User: The target is a chalcone isomerase domain-containing protein from unclassified Xanthomonadaceae: MKNRITSITLTALLAVSANCHAQAQQIPTSQRQANAQLALSFDGKRYLHRYSKNGQHEFTPAGQEDLQRWQEMMTLVVNQDFDTEKTRRWAEAMAAGYKERGMLIQADQPPGGEYRMLGVLGAPGVIEVNFVRVMPYGSAAMAVMVQRRFYGEDGRQMADWVRDNTPRISGLLVDWQPPSQSAVAALPESP

The starting binder is a nanobody, numbered sequentially along its chain: QVQLVESGGGLVQAGGSLRLSCAASGSIGALNTMGWYRQAPGKQRELVAAINVFDEIEYADSVKGRFTISRDNAKNTVYLQMNSLKPGDTAVYYCNLRLKTYYSKTDYWGQGTQVTVSS

Co-folded model of the target and the binder:
Amino acid sequence: MKNRITSITLTALLAVSANCHAQAQQIPTSQRQANAQLALSFDGKRYLHRYSKNGQHEFTPAGQEDLQRWQEMMTLVVNQDFDTEKTRRWAEAMAAGYKERGMLIQADQPPGGEYRMLGVLGAPGVIEVNFVRVMPYGSAAMAVMVQRRFYGEDGRQMADWVRDNTPRISGLLVDWQPPSQSAVAALPESP
Amino acid sequence: QVQLVESGGGLVQAGGSLRLSCAASGSIGALNTMGWYRQAPGKQRELVAAINVFDEIEYADSVKGRFTISRDNAKNTVYLQMNSLKPGDTAVYYCNLRLKTYYSKTDYWGQGTQVTVSS
Repeated sequence: MKNRITSITLTALLAVSANCHAQAQQIPTSQRQANAQLALSFDGKRYLHRYSKNGQHEFTPAGQEDLQRWQEMMTLVVNQDFDTEKTRRWAEAMAAGYKERGMLIQADQPPGGEYRMLGVLGAPGVIEVNFVRVMPYGSAAMAVMVQRRFYGEDGRQMADWVRDNTPRISGLLVDWQPPSQSAVAALPESP
Repeated sequence: QVQLVESGGGLVQAGGSLRLSCAASGSIGALNTMGWYRQAPGKQRELVAAINVFDEIEYADSVKGRFTISRDNAKNTVYLQMNSLKPGDTAVYYCNLRLKTYYSKTDYWGQGTQVTVSS
């Protein structure tokens, strides 16, 4: 099933498999078409909506519409009815998944029920660097993932990029503000 | 197809030093960890030191402060500087490369190099 790997982020596979019972939120198609579609802002760039299913929402900059060949992505995963304990278990399972299937470079639990991590996953010909922030989101929990892919078999470019950019990206992610639940709920479901 | 070539073992008196090196060639992958394991007669192979592509290092407790691992990414070579050697460090030392993907972990091993520490 190689084509499914290139159409979903490696880290989103961890988030779903780790402890996620993401509920599909259905919004009438006509209602979604009538509203301005949510875009995310991060690091001076706009990320446009590309895919939503079962609480997972994927966004890439203009010019990166091919979800099999993107370089920069933001992914939101929203788990409904997640209390503090479920959120903790989810974050811990993601960190364990990075350790098991890749590399967990940083992990942190600041005050306020948040969890942050930097994890790296690989597959043939691709490496995915993932800055993750898991946070309370009303009665739900949200994971926001700022993601970068490097294609090829040589990890030196990726390792250099991680060293050079981690302090800046991590700092920006700490200050990033999630969209409203209604804006996320209005995103169109993918087939 | 990864090939690992170790060198630098030998016989040394207690308190002495040795430097092991291991050069990797072939399809070593981007997300790898290289390191050293050792096996004394009648014992299981155990981790000595490991270093990943981000220069994160793990040491066995028994060698901390005495052994130093380092990595030359341009040459795909890992080194183990072993100082203050003890007779208990006597073992065959194996170079290891672990390649992880989301779907699999693969370990590659060198043929081993003998380190003998005389009392």

Where does it sit?

Expert: The site includes the target's strands around Met103 and Val120, helices around Arg101 and Ala159, and the N-terminal helix. All structures and binding outcomes here come from a model, and none is measured.

User: The first mutant is Y102S, in CDR3. Tyr102 packs against the target's Leu10, Leu13, Leu14, Arg101 and Leu121. What happens?

Expert: The change is predicted to impair binding. Serine keeps the backbone hydrogen bonds to Arg101 and Gly122 and adds another to Gly122, but this probably cannot replace the ring's lost packing. The starting design remains the running best.

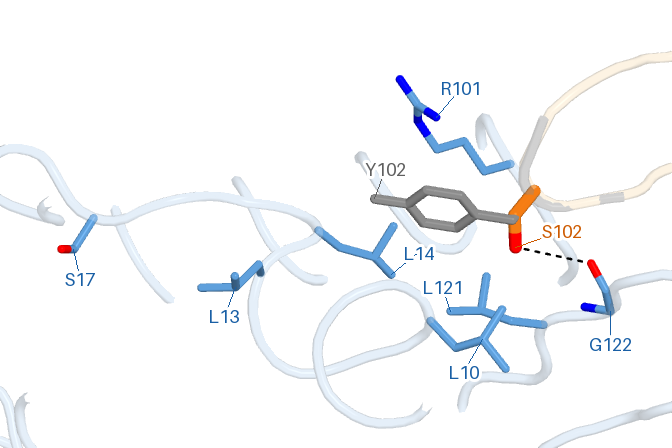
Y102S near the target's Leu13, Arg101 and Leu121, with the old side chain gray, the new one orange and target residues blue. Each close-up shows one of several predicted models, with close polar atoms joined by dashes; the discussion ignores those that don't recur across predictions.

User: What about V53I, in CDR2? Val53 rests on the target's Met103.

Expert: This is expected to help, and it becomes the running best. Ile53 packs on the target's Gly155 and Ala159 instead, while the binder's Tyr102 loses contact with Leu10. The extra carbon plausibly fits against these small helix residues.

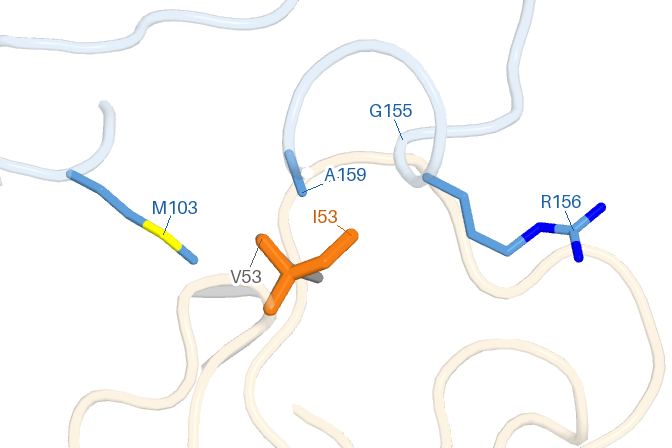
V53I with the target's Met103, Gly155 and Ala159.

User: And Y103G, in CDR3? Tyr103 only grazes the target's Ile5 and Ala123.

Expert: It is expected to hurt. Glycine just brushes the target's Arg101, and the neighbouring Tyr102 loses its backbone hydrogen bond to that residue. Glycine's flexibility may loosen the loop.

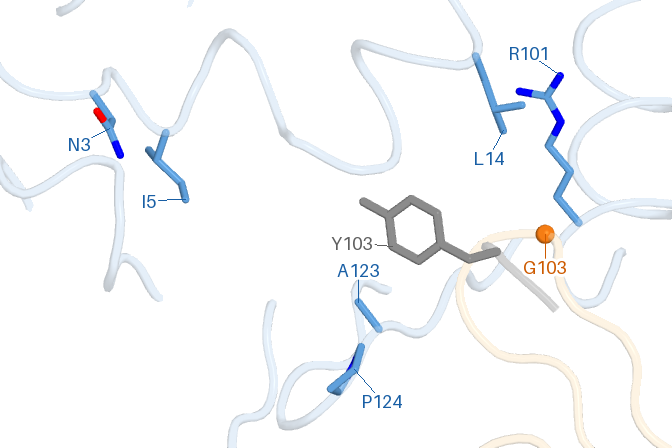
Y103G with the target's Ile5, Arg101 and Ala123.

User: How does N52Y fare? Asn52, in CDR2, lies against the target's Met103.

Expert: It is predicted to impair binding severely. Tyr52 finds no stable contact. Despite some gains elsewhere, the binder's Leu31, Phe54 and Glu56 lose the target's Met103, Val120 and Ile105, respectively. The bulky ring probably displaces its neighbours.

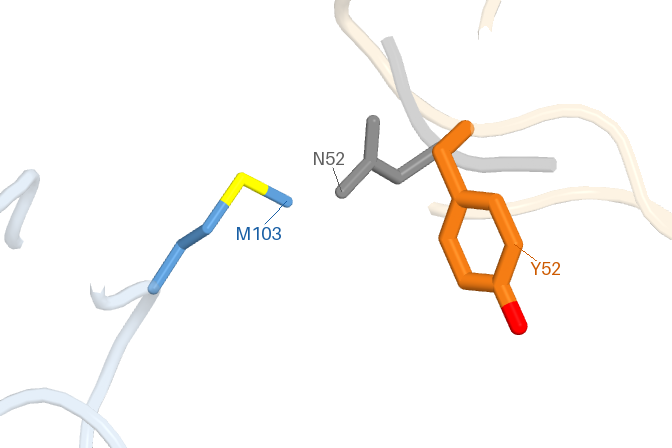
N52Y beside the target's Met103.

User: In CDR1, Ala30 touches the target's Ile127. What does A30L do?

Expert: The mutant is expected to hurt binding. Leucine keeps Ile127 and also reaches the target's Gly125, Val126, Gly152, Glu153 and Asp154. More contact need not be better: a greasy side chain may be shielding those acidic groups from water.

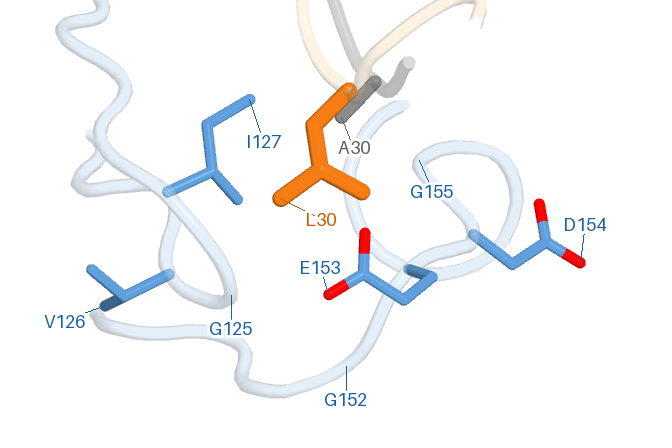
A30L with the target's Ile127, Glu153 and Asp154.

User: What of E56M? Glu56, in CDR2, packs on the target's Ile105.

Expert: This change is predicted to improve binding and joins V53I in the running best. Met56 touches the same Ile105, so the likely benefit is chemical: an uncharged, nonpolar side chain suits isoleucine better than a carboxylate does.

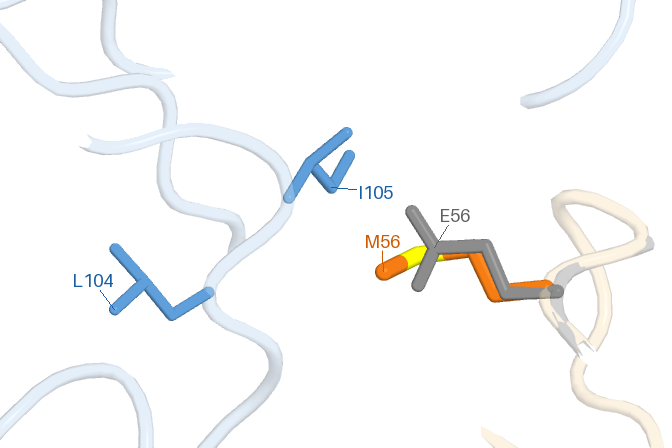
E56M near the target's Leu104 and Ile105.

User: L99V changes a CDR3 residue that has no lasting contact with the target. Does it matter?

Expert: It is expected to help, so the running best now carries Val99 too. Valine also stays clear of the target, and the binder's Tyr102 loses the target's Leu14. The contacts do not explain the gain.

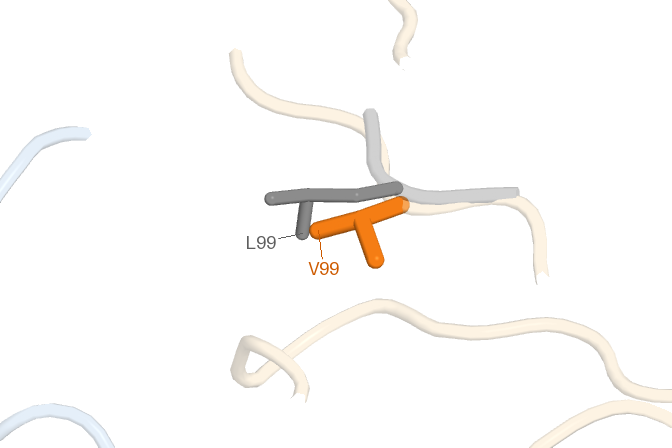
L99V, with no target residue close enough to be drawn.

User: How about G29K? Gly29, in CDR1, skims the target's Glu153.

Expert: The change is predicted to impair binding. Lysine likewise only skims Glu153, forming no salt bridge. The binder's Tyr102 gains the target's Leu13, but framework residues Asn73 and Ala74 lose packing and a backbone hydrogen bond, respectively, with the target's Arg156. The loop may depend on glycine's backbone freedom.

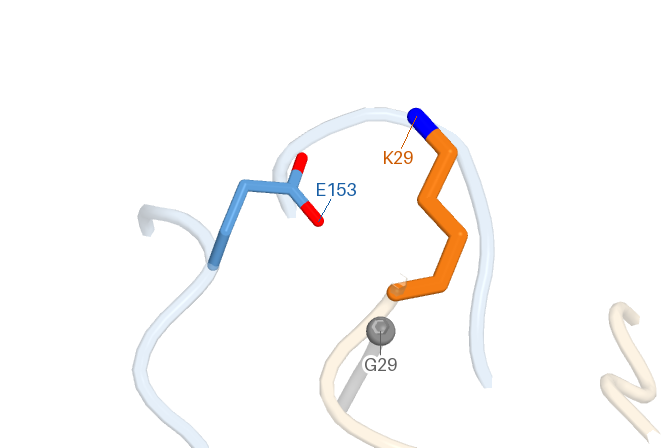
G29K beside the target's Glu153.

User: What does Y102N do? In the running best, Tyr102 packs on the target's Ala12 and Arg101, with backbone hydrogen bonds to Arg101 and Gly122.

Expert: It is expected to hurt. Only the bond to Gly122 survives. Like serine, asparagine seems too small and polar to cover the surface that the ring does.

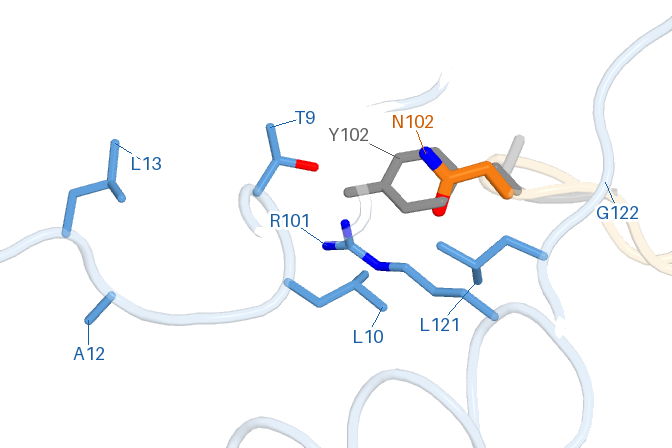
Y102N with the target's Ala12, Arg101 and Gly122.

User: And I53W, where Ile53 meets the target's Gly155 and Ala159?

Expert: That is expected to hurt badly. Tryptophan keeps Ala159 but trades Gly155 for Arg156, which the binder's Asn73 stops packing against. New contacts from the binder's Ala30 and Tyr102 do not compensate. The position apparently has room for isoleucine, but not for a double ring.

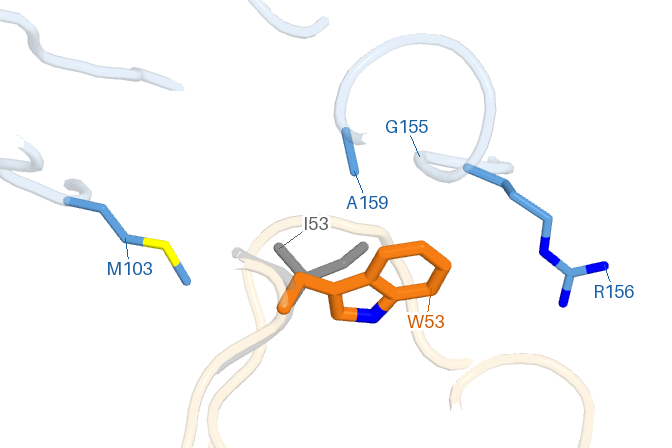
I53W with the target's Gly155, Arg156 and Ala159.

User: Phe54, in CDR2, nestles among the target's Met103, Ile105, Val120, Met158, Ala159 and Val162. What happens with F54R?

Expert: The mutant is predicted to impair binding. Arginine reaches the target's Arg163 but loses Ile105, Val120 and Met158, and the binder's Ile53 shifts off Ala159. A charged group is probably a poor match for this hydrophobic pocket.

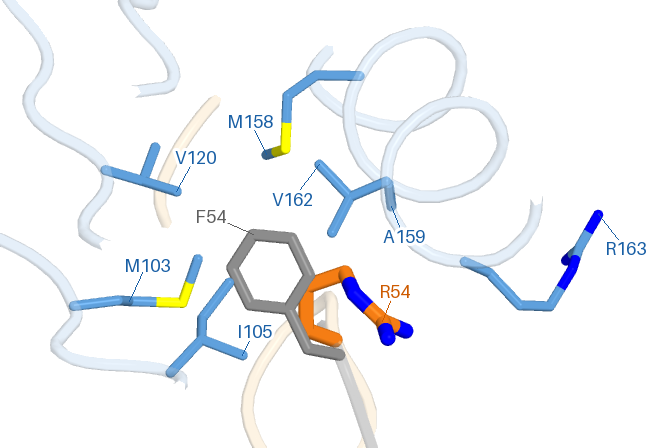
F54R with the target's Met103, Val120, Met158 and Arg163.

User: What about Y102D, replacing the ring that lies on the target's Ala12 and Arg101?

Expert: This is predicted to impair binding. Aspartate retains only the backbone hydrogen bond with the target's Gly122 and makes no salt bridge to Arg101. Lost packing is the likely common cost of all the small polar substitutes.

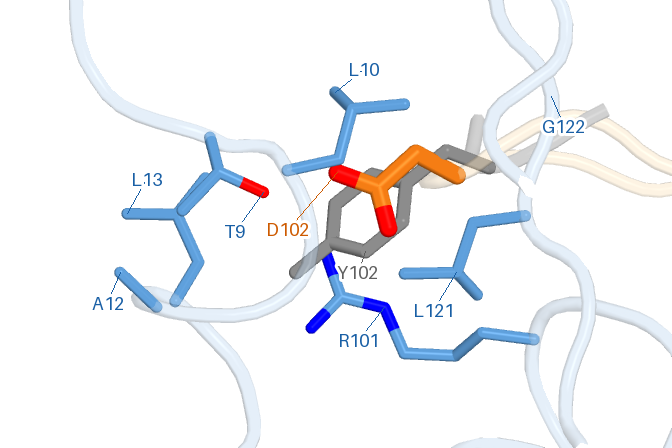
Y102D near the target's Ala12, Arg101 and Gly122.

User: Lys100, in CDR3, hydrogen-bonds to the backbone of the target's Lys99 and Gly102 and packs on Gly102. How does K100F compare?

Expert: It is expected to hurt. Phenylalanine packs on Gly102 and Met103 but cannot make those bonds, and the binder's Ala74 loses its bond to the target's Arg156. Despite gains elsewhere, the ring seems a poor trade for an amine that satisfies backbone carbonyls at a helix end.

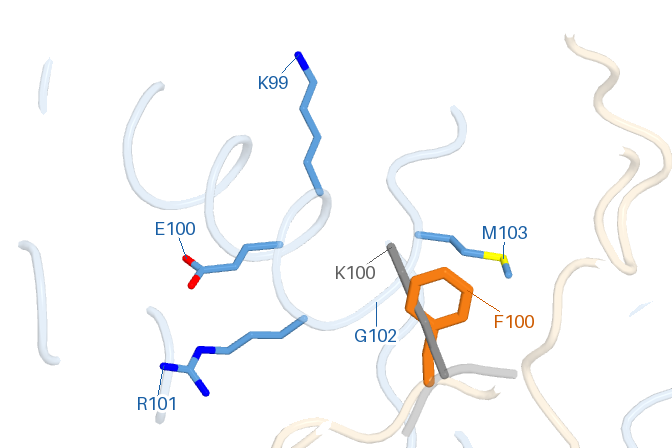
K100F with the target's Lys99, Gly102 and Met103.

User: What does F54E do in the pocket that Phe54 fills, between the target's strands and helix?

Expert: The change is predicted to impair binding sharply. Glutamate touches Met103, Ile105, Ala159 and Val162 but misses Val120 and Met158. As with arginine, the pocket is less well filled, and burying a charge is probably costly.

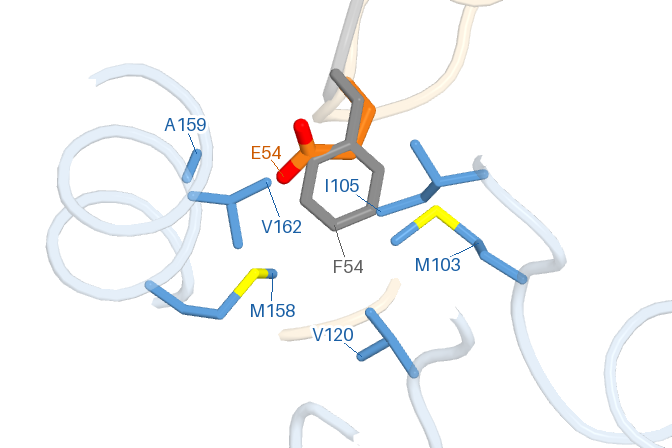
F54E with the target's Met103, Ile105, Val120 and Met158.

User: And L31N? Leu31, in CDR1, packs against the target's Met103, Val120 and Leu121.

Expert: It is expected to hurt a great deal. Asparagine keeps Met103 and picks up Ile127 but loses Val120 and Leu121, while the binder's Ala74 loses its bond to the target's Arg156. Although similar in size to leucine, the polar amide likely suits this greasy patch poorly.

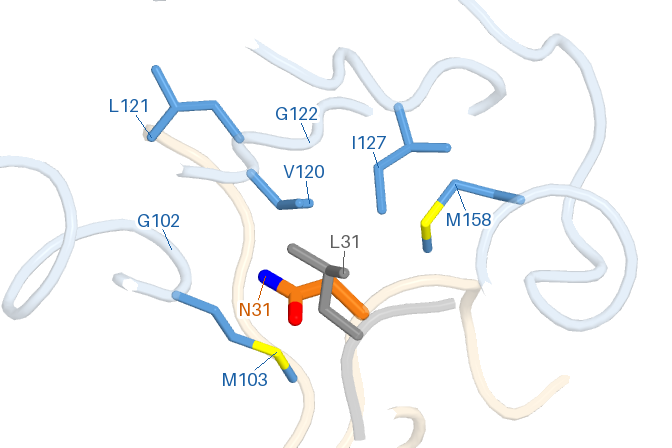
L31N with the target's Met103, Val120, Leu121 and Ile127.

User: Which design comes out best overall?

Expert: The one carrying V53I, E56M and L99V. It is predicted to bind far better than the starting design, with a confidently modelled interface. Its sequence is: QVQLVESGGGLVQAGGSLRLSCAASGSIGALNTMGWYRQAPGKQRELVAAINIFDMIEYADSVKGRFTISRDNAKNTVYLQMNSLKPGDTAVYYCNLRVKTYYSKTDYWGQGTQVTVSS

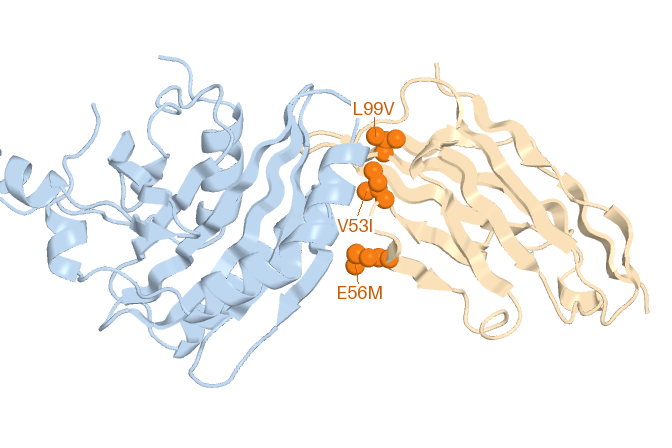
The final complex, with the target pale blue, the binder pale orange and the changed side chains as orange spheres.

User: What does this target want from a binder?

Expert: The predictions favor a hydrophobic core in the interface, with the binder's Leu31 and Phe54 covering the target's Met103, Val120 and their neighbours. Beside that core, they favor a medium-sized aliphatic residue at binder position 53 and nonpolar methionine at 56.

In CDR3, they favor lysine at 100 for hydrogen bonding to the target's backbone, tyrosine at 102 for packing, and tyrosine over glycine at 103. Valine at 99 is preferred to leucine for unclear reasons. The best design also has a salt bridge from its Lys105 to the target's Glu100, and contacts from its Asn73 and Ala74 to the target's Arg156, though no mutant tests these positions directly.

The predictions argue against charge at binder position 54, small polar residues at 31 or 102, larger side chains at 29 or 30, and bulky rings at 52, 53 or 100.